The target is a bacterial bAvd-like domain-containing protein, or possibly one domain of it.

Target sequence: MFYENMPLYLLLIEILKIEYTYIHNVQKEYKYSLGDEVICLTWNIIDLFIEAQTTNANTGEKKKIVTTIAQKLECLKLRIRFLTELKQLSLHQTTHINELVVGIGKMIGSWQKNV

Starting nanobody, numbered sequentially along the chain: EVQLQASGGGFVQPGGSLRLSCAASGALYRTILMGWFRQAPGKEREFVSAIIDVPGDTHYYADSVKGRFTISRDNSKNTVYLQMNSLRAEDTATYYCAWLVLDSDDKAYLYWGQGTQVTVSS

Co-folded model of the target and the binder:
Amino acid sequence: MFYENMPLYLLLIEILKIEYTYIHNVQKEYKYSLGDEVICLTWNIIDLFIEAQTTNANTGEKKKIVTTIAQKLECLKLRIRFLTELKQLSLHQTTHINELVVGIGKMIGSWQKNV
Amino acid sequence: EVQLQASGGGFVQPGGSLRLSCAASGALYRTILMGWFRQAPGKEREFVSAIIDVPGDTHYYADSVKGRFTISRDNSKNTVYLQMNSLRAEDTATYYCAWLVLDSDDKAYLYWGQGTQVTVSS
């Protein structure tokens, strides 16, 4: 499995678990729109991560996939921020998620440079 | 700057136990993840176990070590541990600890220790 990138994978799985917990309590008018988008973006990032692991680096396709992961992380960050602005996440919950997201961003940034 | 010192390796018979320690020193601000990896000669480095620093701590184990290895931490000593029980010949490897940390500017860094040798042989 993804030995060099295992920290990134573990953080993605952990943030997904946290999202399911926090989104559970989001009000219905935001839950199936913004809330679902947060969860779906994280699943898409995980799926792209798995695809990148099985993609040959020599073709440039791996670099494209990793770049897409980085772009989707920025989209995820924005939606998490917006849930906080709508008071659907507490400051503590937002801080908790953001610390993990910063670690994820570092791992993705390093991956982009080396692929 | 963070420095990691891994220790506790050694020579042990099959079925035996060892406890690895990884102490971090330097400018620690916020730890996100602490983990153990291992590399046998001629093989790729593989994941063993990790703690993610969330309320209640989340522990992860590779399938090959579940039920035999236990990861734990002592925040007062900035140390992560790996208790290895029921050791097998295939556990023979150099064990490396890794820490993913944030600085005060929310920049993340991944640090690696130099490793400690574990040899399981009859």

All structures and binding effects described here are inferred by computation, and none has been measured.

The first trial pairs T58->I with A108->S. In CDR2, T58 lies against the target's E14 and hydrogen-bonds to it, while A108 in CDR3 rests on the target's V102 and K106. The pair is predicted to be severely damaging, and the starting design remains the template. No reliable binding pose emerges. Isoleucine cannot keep the hydrogen bond, and serine adds polarity at a partly nonpolar contact, so either could be responsible.

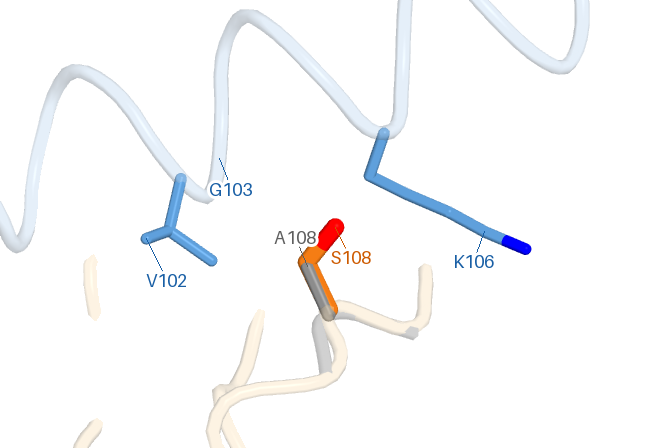
A108->S is overlaid on the template's pose beside target V102, G103 and K106, with the old side chain gray, the new one orange and target residues blue. The close-ups each come from a single predicted structure, whose polar contacts are dashed; some don't hold up in repeat predictions, and the text doesn't count them.

Trial 2 combines M34->Q, at a CDR1 position without lasting target contact, with L110->F in CDR3, where leucine touches the target's M107. The variant ranks higher and becomes the template. Q34 stays out of contact, but F110 spans target P7 and M107, although binder I52 loses touch with target L10. The broader aromatic ring probably covers this nonpolar patch better, though an indirect contribution from Q34 cannot be excluded.

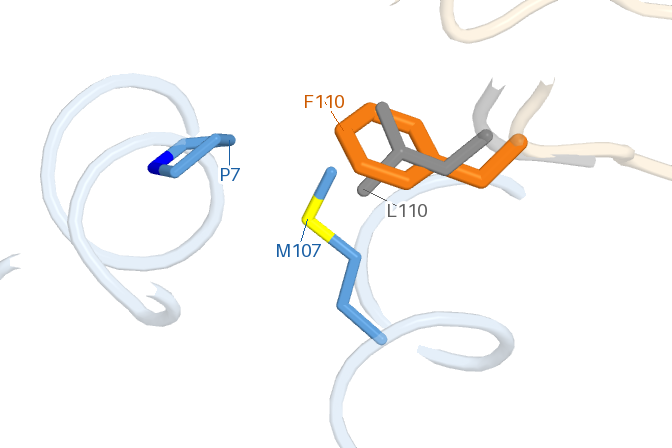
L110->F is shown with target P7 and M107.

In trial 3, the mutations are I32->F in CDR1 and L100->M in CDR3. The old residues contact target L11 and target G103 and M107, respectively. This design ranks far lower and is set aside. The nanobody adopts another pose, with F32 on target K106 and M107, and M100 on M107 alone. Both replacements are hydrophobic, which suggests that shape matters here as well as greasiness.

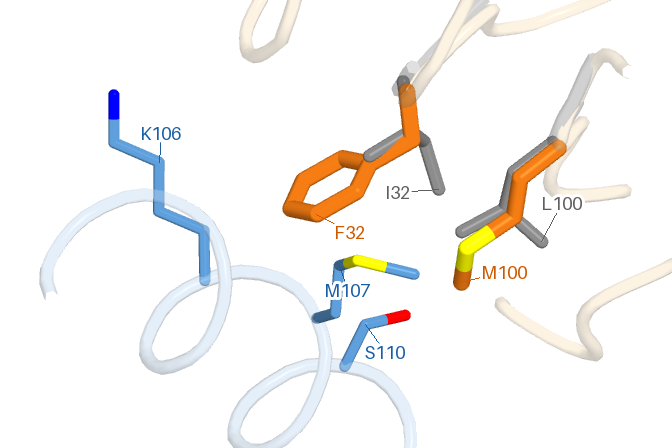
I32->F and L100->M appear with target K106, M107 and S110, the old binder laid onto the new pose.

Trial 4 makes L28->V, at a CDR1 residue with no persistent contact, and T58->S, at the threonine that packs and hydrogen-bonds against target E14. Together they are predicted to stabilize the complex, and both enter the template. S58 keeps the hydrogen bond without the packing, V28 remains off the interface, and binder I52 regains target L10. The hydroxyl seems to be the useful part of residue 58, and shedding a methyl group may let CDR2 settle, although the two mutations are not separated.

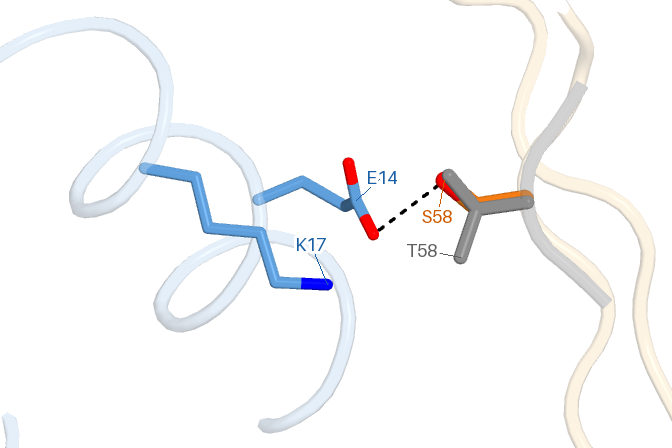
T58->S is shown with target E14 and K17.

Trial 5 changes two CDR2 residues through I52->T and S58->Y. I52 sits on target L10, L11 and E14, and S58 hydrogen-bonds to E14. The variant is predicted to bind much more weakly, so the template stands. Its placement on the target is uncertain. Threonine offers the two leucines less hydrocarbon, and tyrosine probably carries its hydroxyl too far out to substitute for serine.

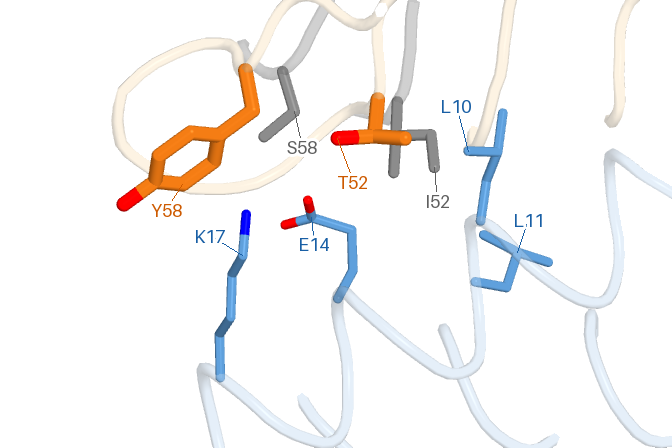
I52->T and S58->Y are shown with target L10, L11, E14 and K17.

Trial 6 tests T31->V in CDR1, where threonine has no regular target partner, and D106->N in CDR3, where aspartate only grazes target V102. The mutations are predicted to be tolerated, with little change in rank, and are not retained. V31 finds no partner, N106 brushes target E99 and V102, and binder I32 comes to rest on E99. Removing a negative charge near a glutamate is chemically reasonable, but such marginal contacts appear to count for little.

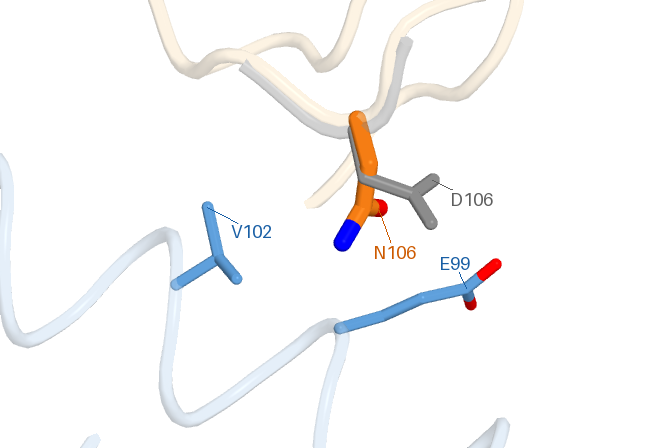
D106->N is shown with target E99 and V102.

Trial 7 brings together P55->V in CDR2 and V101->I in CDR3. The proline lightly touches target H96, and V101 makes no sustained contact. The result ranks far below the template and is discarded. V55 reaches target I18 and I101 remains out of contact, while binder L100 loses target M107. The extra bulk at 101 may disturb CDR3, but this trial alone cannot assign the loss.

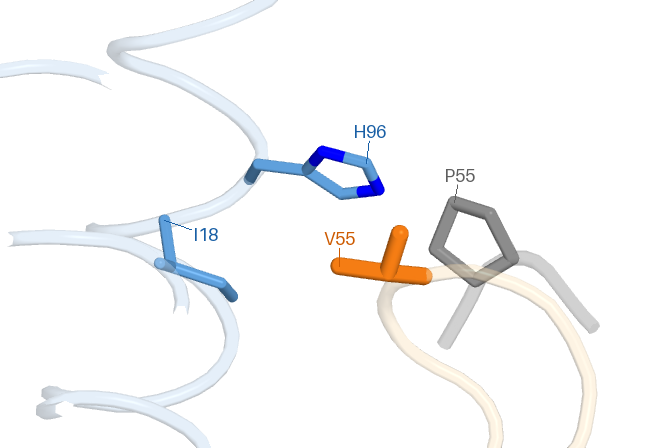
P55->V is shown with target I18 and H96.

Trial 8 takes P55->V with D106->N, replacing residues that skim target H96 and V102, respectively. This combination is predicted to bind more tightly and becomes the template. V55 packs against both I18 and H96, whereas N106 still only skims V102. Binder V54 gains target H96 and L100, and binder I32 gains target E99. A branched nonpolar side chain at 55 plausibly seats the CDR2 tip more fully. Since D106->N was part of a neutral pair, valine is the likelier source of the gain, and V101->I the likelier liability in trial 7, though neither is tested alone.

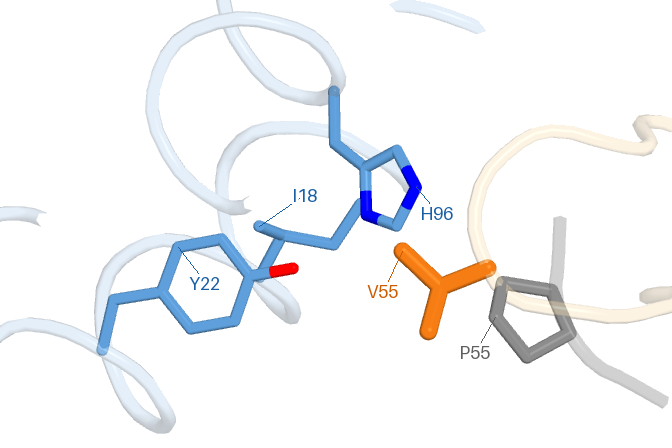
P55->V is shown with target I18, Y22 and H96.

In trial 9, V55->L alters the contact with target I18 and H96, and A108->T the contact with target V102 and K106. The pair is predicted to destabilize the complex greatly and is dropped. No dependable pose is found. Both side chains grow, so crowding at either site is a possible cause.

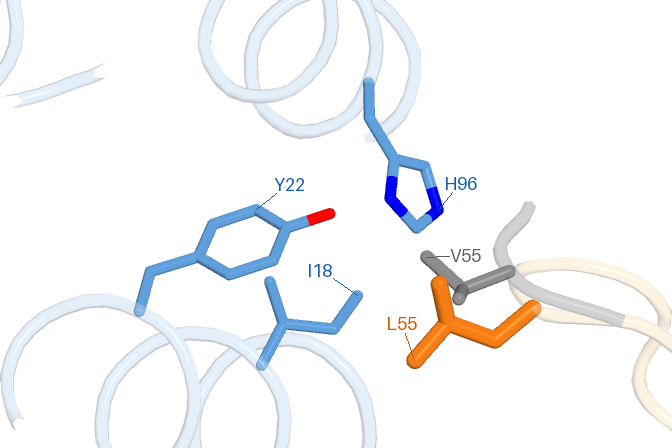
V55->L is shown with target I18, Y22 and H96.

Trial 10 applies L100->I and F110->Q to CDR3. In the current template, binder L100 lies on target L11 and G103, and F110 covers target P7 and M107. The design ranks lower, leaving the template in place. Each new residue contacts only M107. Isoleucine branches closer to the backbone and may fit poorly against the glycine, while polar glutamine gives up the ring's contact with P7.

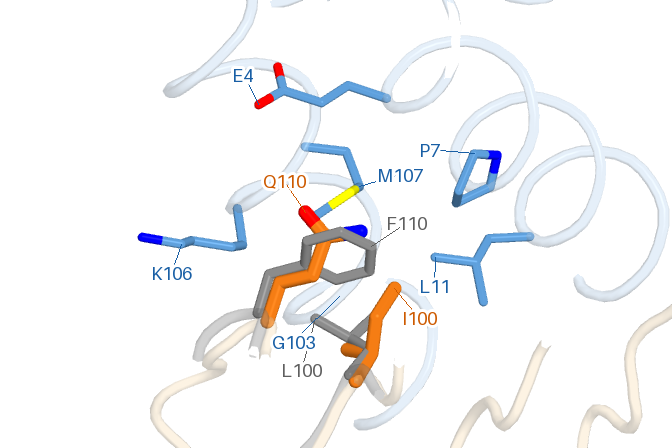
L100->I and F110->Q are shown with target E4, P7, L11, G103, K106 and M107.

Trial 11 introduces V55->T, where valine meets target I18 and H96, and L100->H, where leucine meets target L11 and G103. A large destabilization is predicted, and neither mutation is kept. The model cannot place this nanobody with confidence. Threonine nearly matches valine in shape, but both mutations bring polar atoms into largely nonpolar contacts, where shedding water is probably costly.

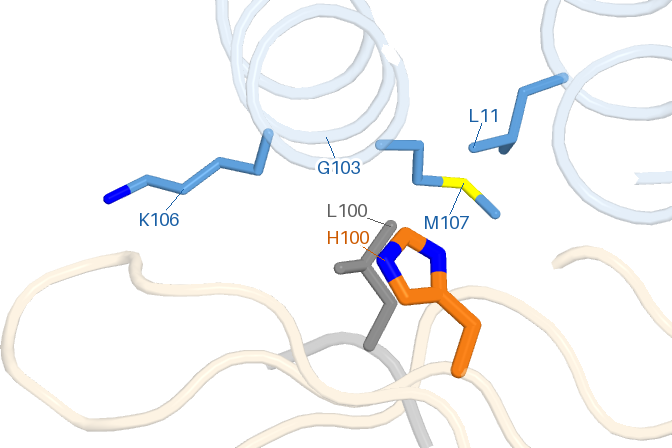
L100->H is shown with target L11, G103, K106 and M107.

Trial 12 joins I52->K, at the residue resting on target L10, L11 and E14, to A108->F, at the one resting on target V102 and K106. The variant ranks much lower and is not adopted. It has no convincing pose. Lysine could in principle pair with E14, but would put a charge beside two leucines, and phenylalanine may be too large for the alanine's space.

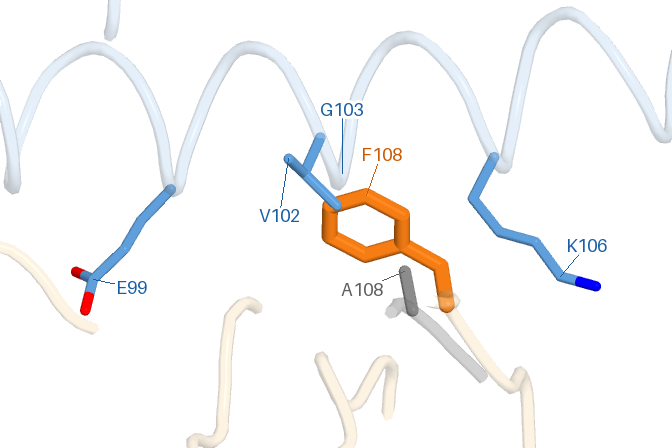
A108->F is overlaid on the template's pose with target E99, V102, G103 and K106.

For trial 13, the mutations are V54->A and L100->N. Binder V54 contacts the target's H96 and L100, and the binder's own L100 contacts target L11 and G103. These changes are predicted to be strongly damaging, and the template is unchanged. The binding pose shifts, taking A54 to target K106 and N100 to target M107. Reducing nonpolar surface in two loops at once probably leaves too little to hold the original arrangement.

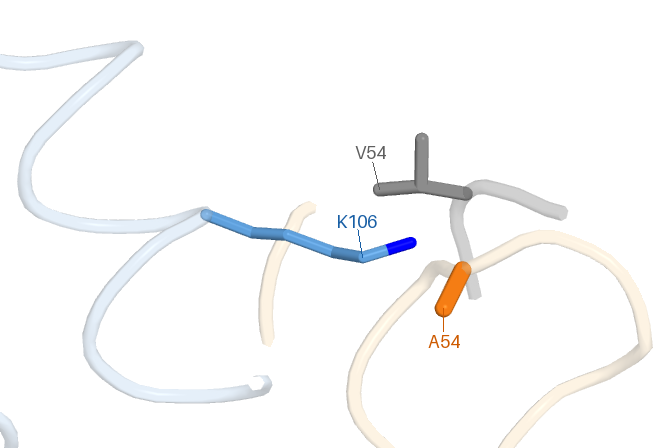
V54->A appears with target K106, the old binder laid onto the new pose.

Trial 14 pairs S58->R, replacing the hydrogen-bond partner of target E14, with Y109->H, at a CDR3 residue that just reaches target K106. Much weaker binding is predicted, and the pair is rejected. R58 forms a salt bridge with E14 but also approaches the target's positively charged K17. Binder Y60 loses its packing on E14, binder E44 nears the like-charged target E4, and H109 remains marginal. Repulsion and lost packing may outweigh the new salt bridge.

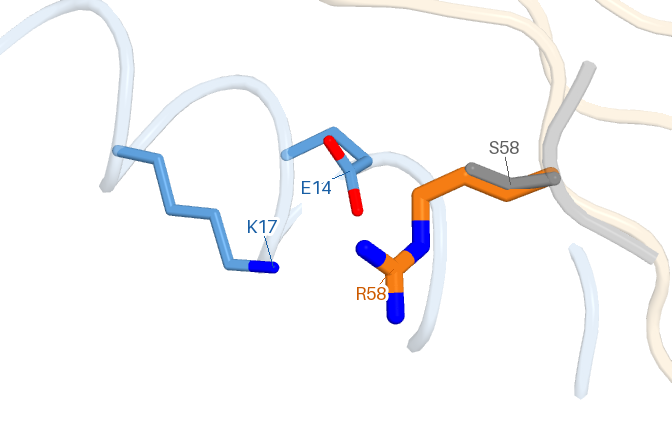
S58->R appears with target E14 and K17, the old binder laid onto the new pose.

Trial 15 makes I52->M and Y109->W. The isoleucine contacts target L10, L11 and E14, while the tyrosine has only glancing contact with target K106. This variant falls far down the ranking and is not carried forward. With no trustworthy pose, contacts cannot explain the result. Flexible methionine may lack isoleucine's fit, or tryptophan may crowd CDR3.

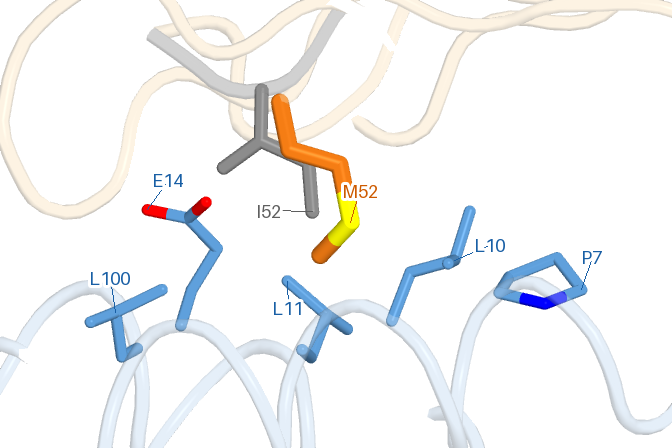
I52->M is overlaid on the template's pose with target P7, L10, L11, E14 and L100.

Trial 16 combines I32->L, where isoleucine now rests on target E99, with L100->Y, where leucine rests on target L11 and G103. The design ranks lower, and the template is retained. L32 keeps E99, while Y100 keeps both partners, adds target M107 and hydrogen-bonds to the G103 backbone. Binder R30 and V54 gain packing on target E99 and I18, respectively, but binder L33 loses target L11. The added contacts do not account for the decline, although the larger ring may displace L33.

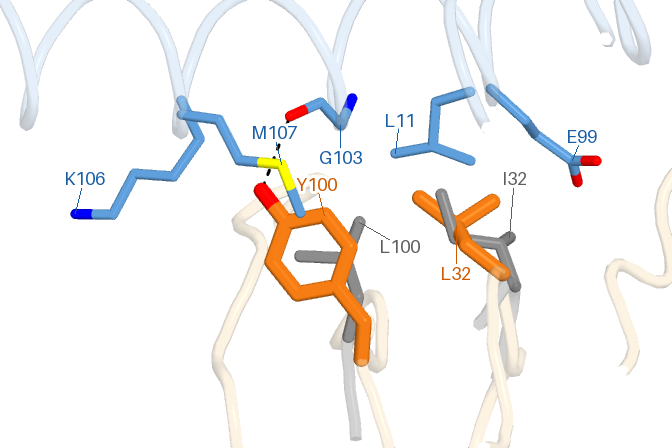
L100->Y and I32->L are shown with target L11, E99, G103, K106 and M107.

The best design overall comes from trial 8 and carries L28->V, M34->Q, P55->V, T58->S, D106->N and L110->F. It ranks far above the starting nanobody, and its interface is predicted with confidence.

Final sequence: EVQLQASGGGFVQPGGSLRLSCAASGAVYRTILQGWFRQAPGKEREFVSAIIDVVGDSHYYADSVKGRFTISRDNSKNTVYLQMNSLRAEDTATYYCAWLVLDSDNKAYFYWGQGTQVTVSS

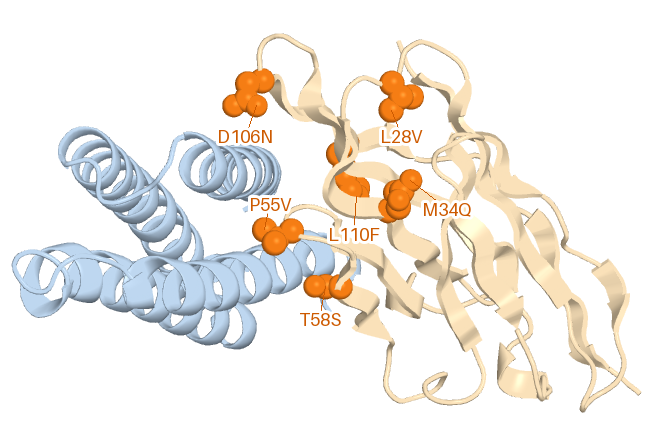
The final complex is shown with the target pale blue, the binder pale orange and side chains that differ from the start as orange spheres.

On this helical surface, the predictions favor closely fitted nonpolar side chains supported by a few polar contacts. Binder L33, F37, F47 and I52 cover the target patch formed by Y3, M6, P7, L10 and L11, with phenylalanine at 110 bridging target P7 and M107. Valines at 54 and 55 suit the region of target I18, H96 and L100. In CDR3, the preference is for leucine at 100 against target L11 and G103, leucine at 102 against target E99 and V102, and small alanine at 108 against target V102 and K106. Target E14 takes hydrogen bonds from a compact serine at 58 and from binder Y60, while target E99 forms a salt bridge with binder R30.

The predictions disfavor polar replacements at binder positions 52, 55, 100 and 110, a shortened side chain at 54, and bulk or positive charge at 58. Even modest changes at 52, 100, 101 and 108 occur only in lower-ranked designs. Because every trial changes two residues, these preferences are firmest where several variants agree.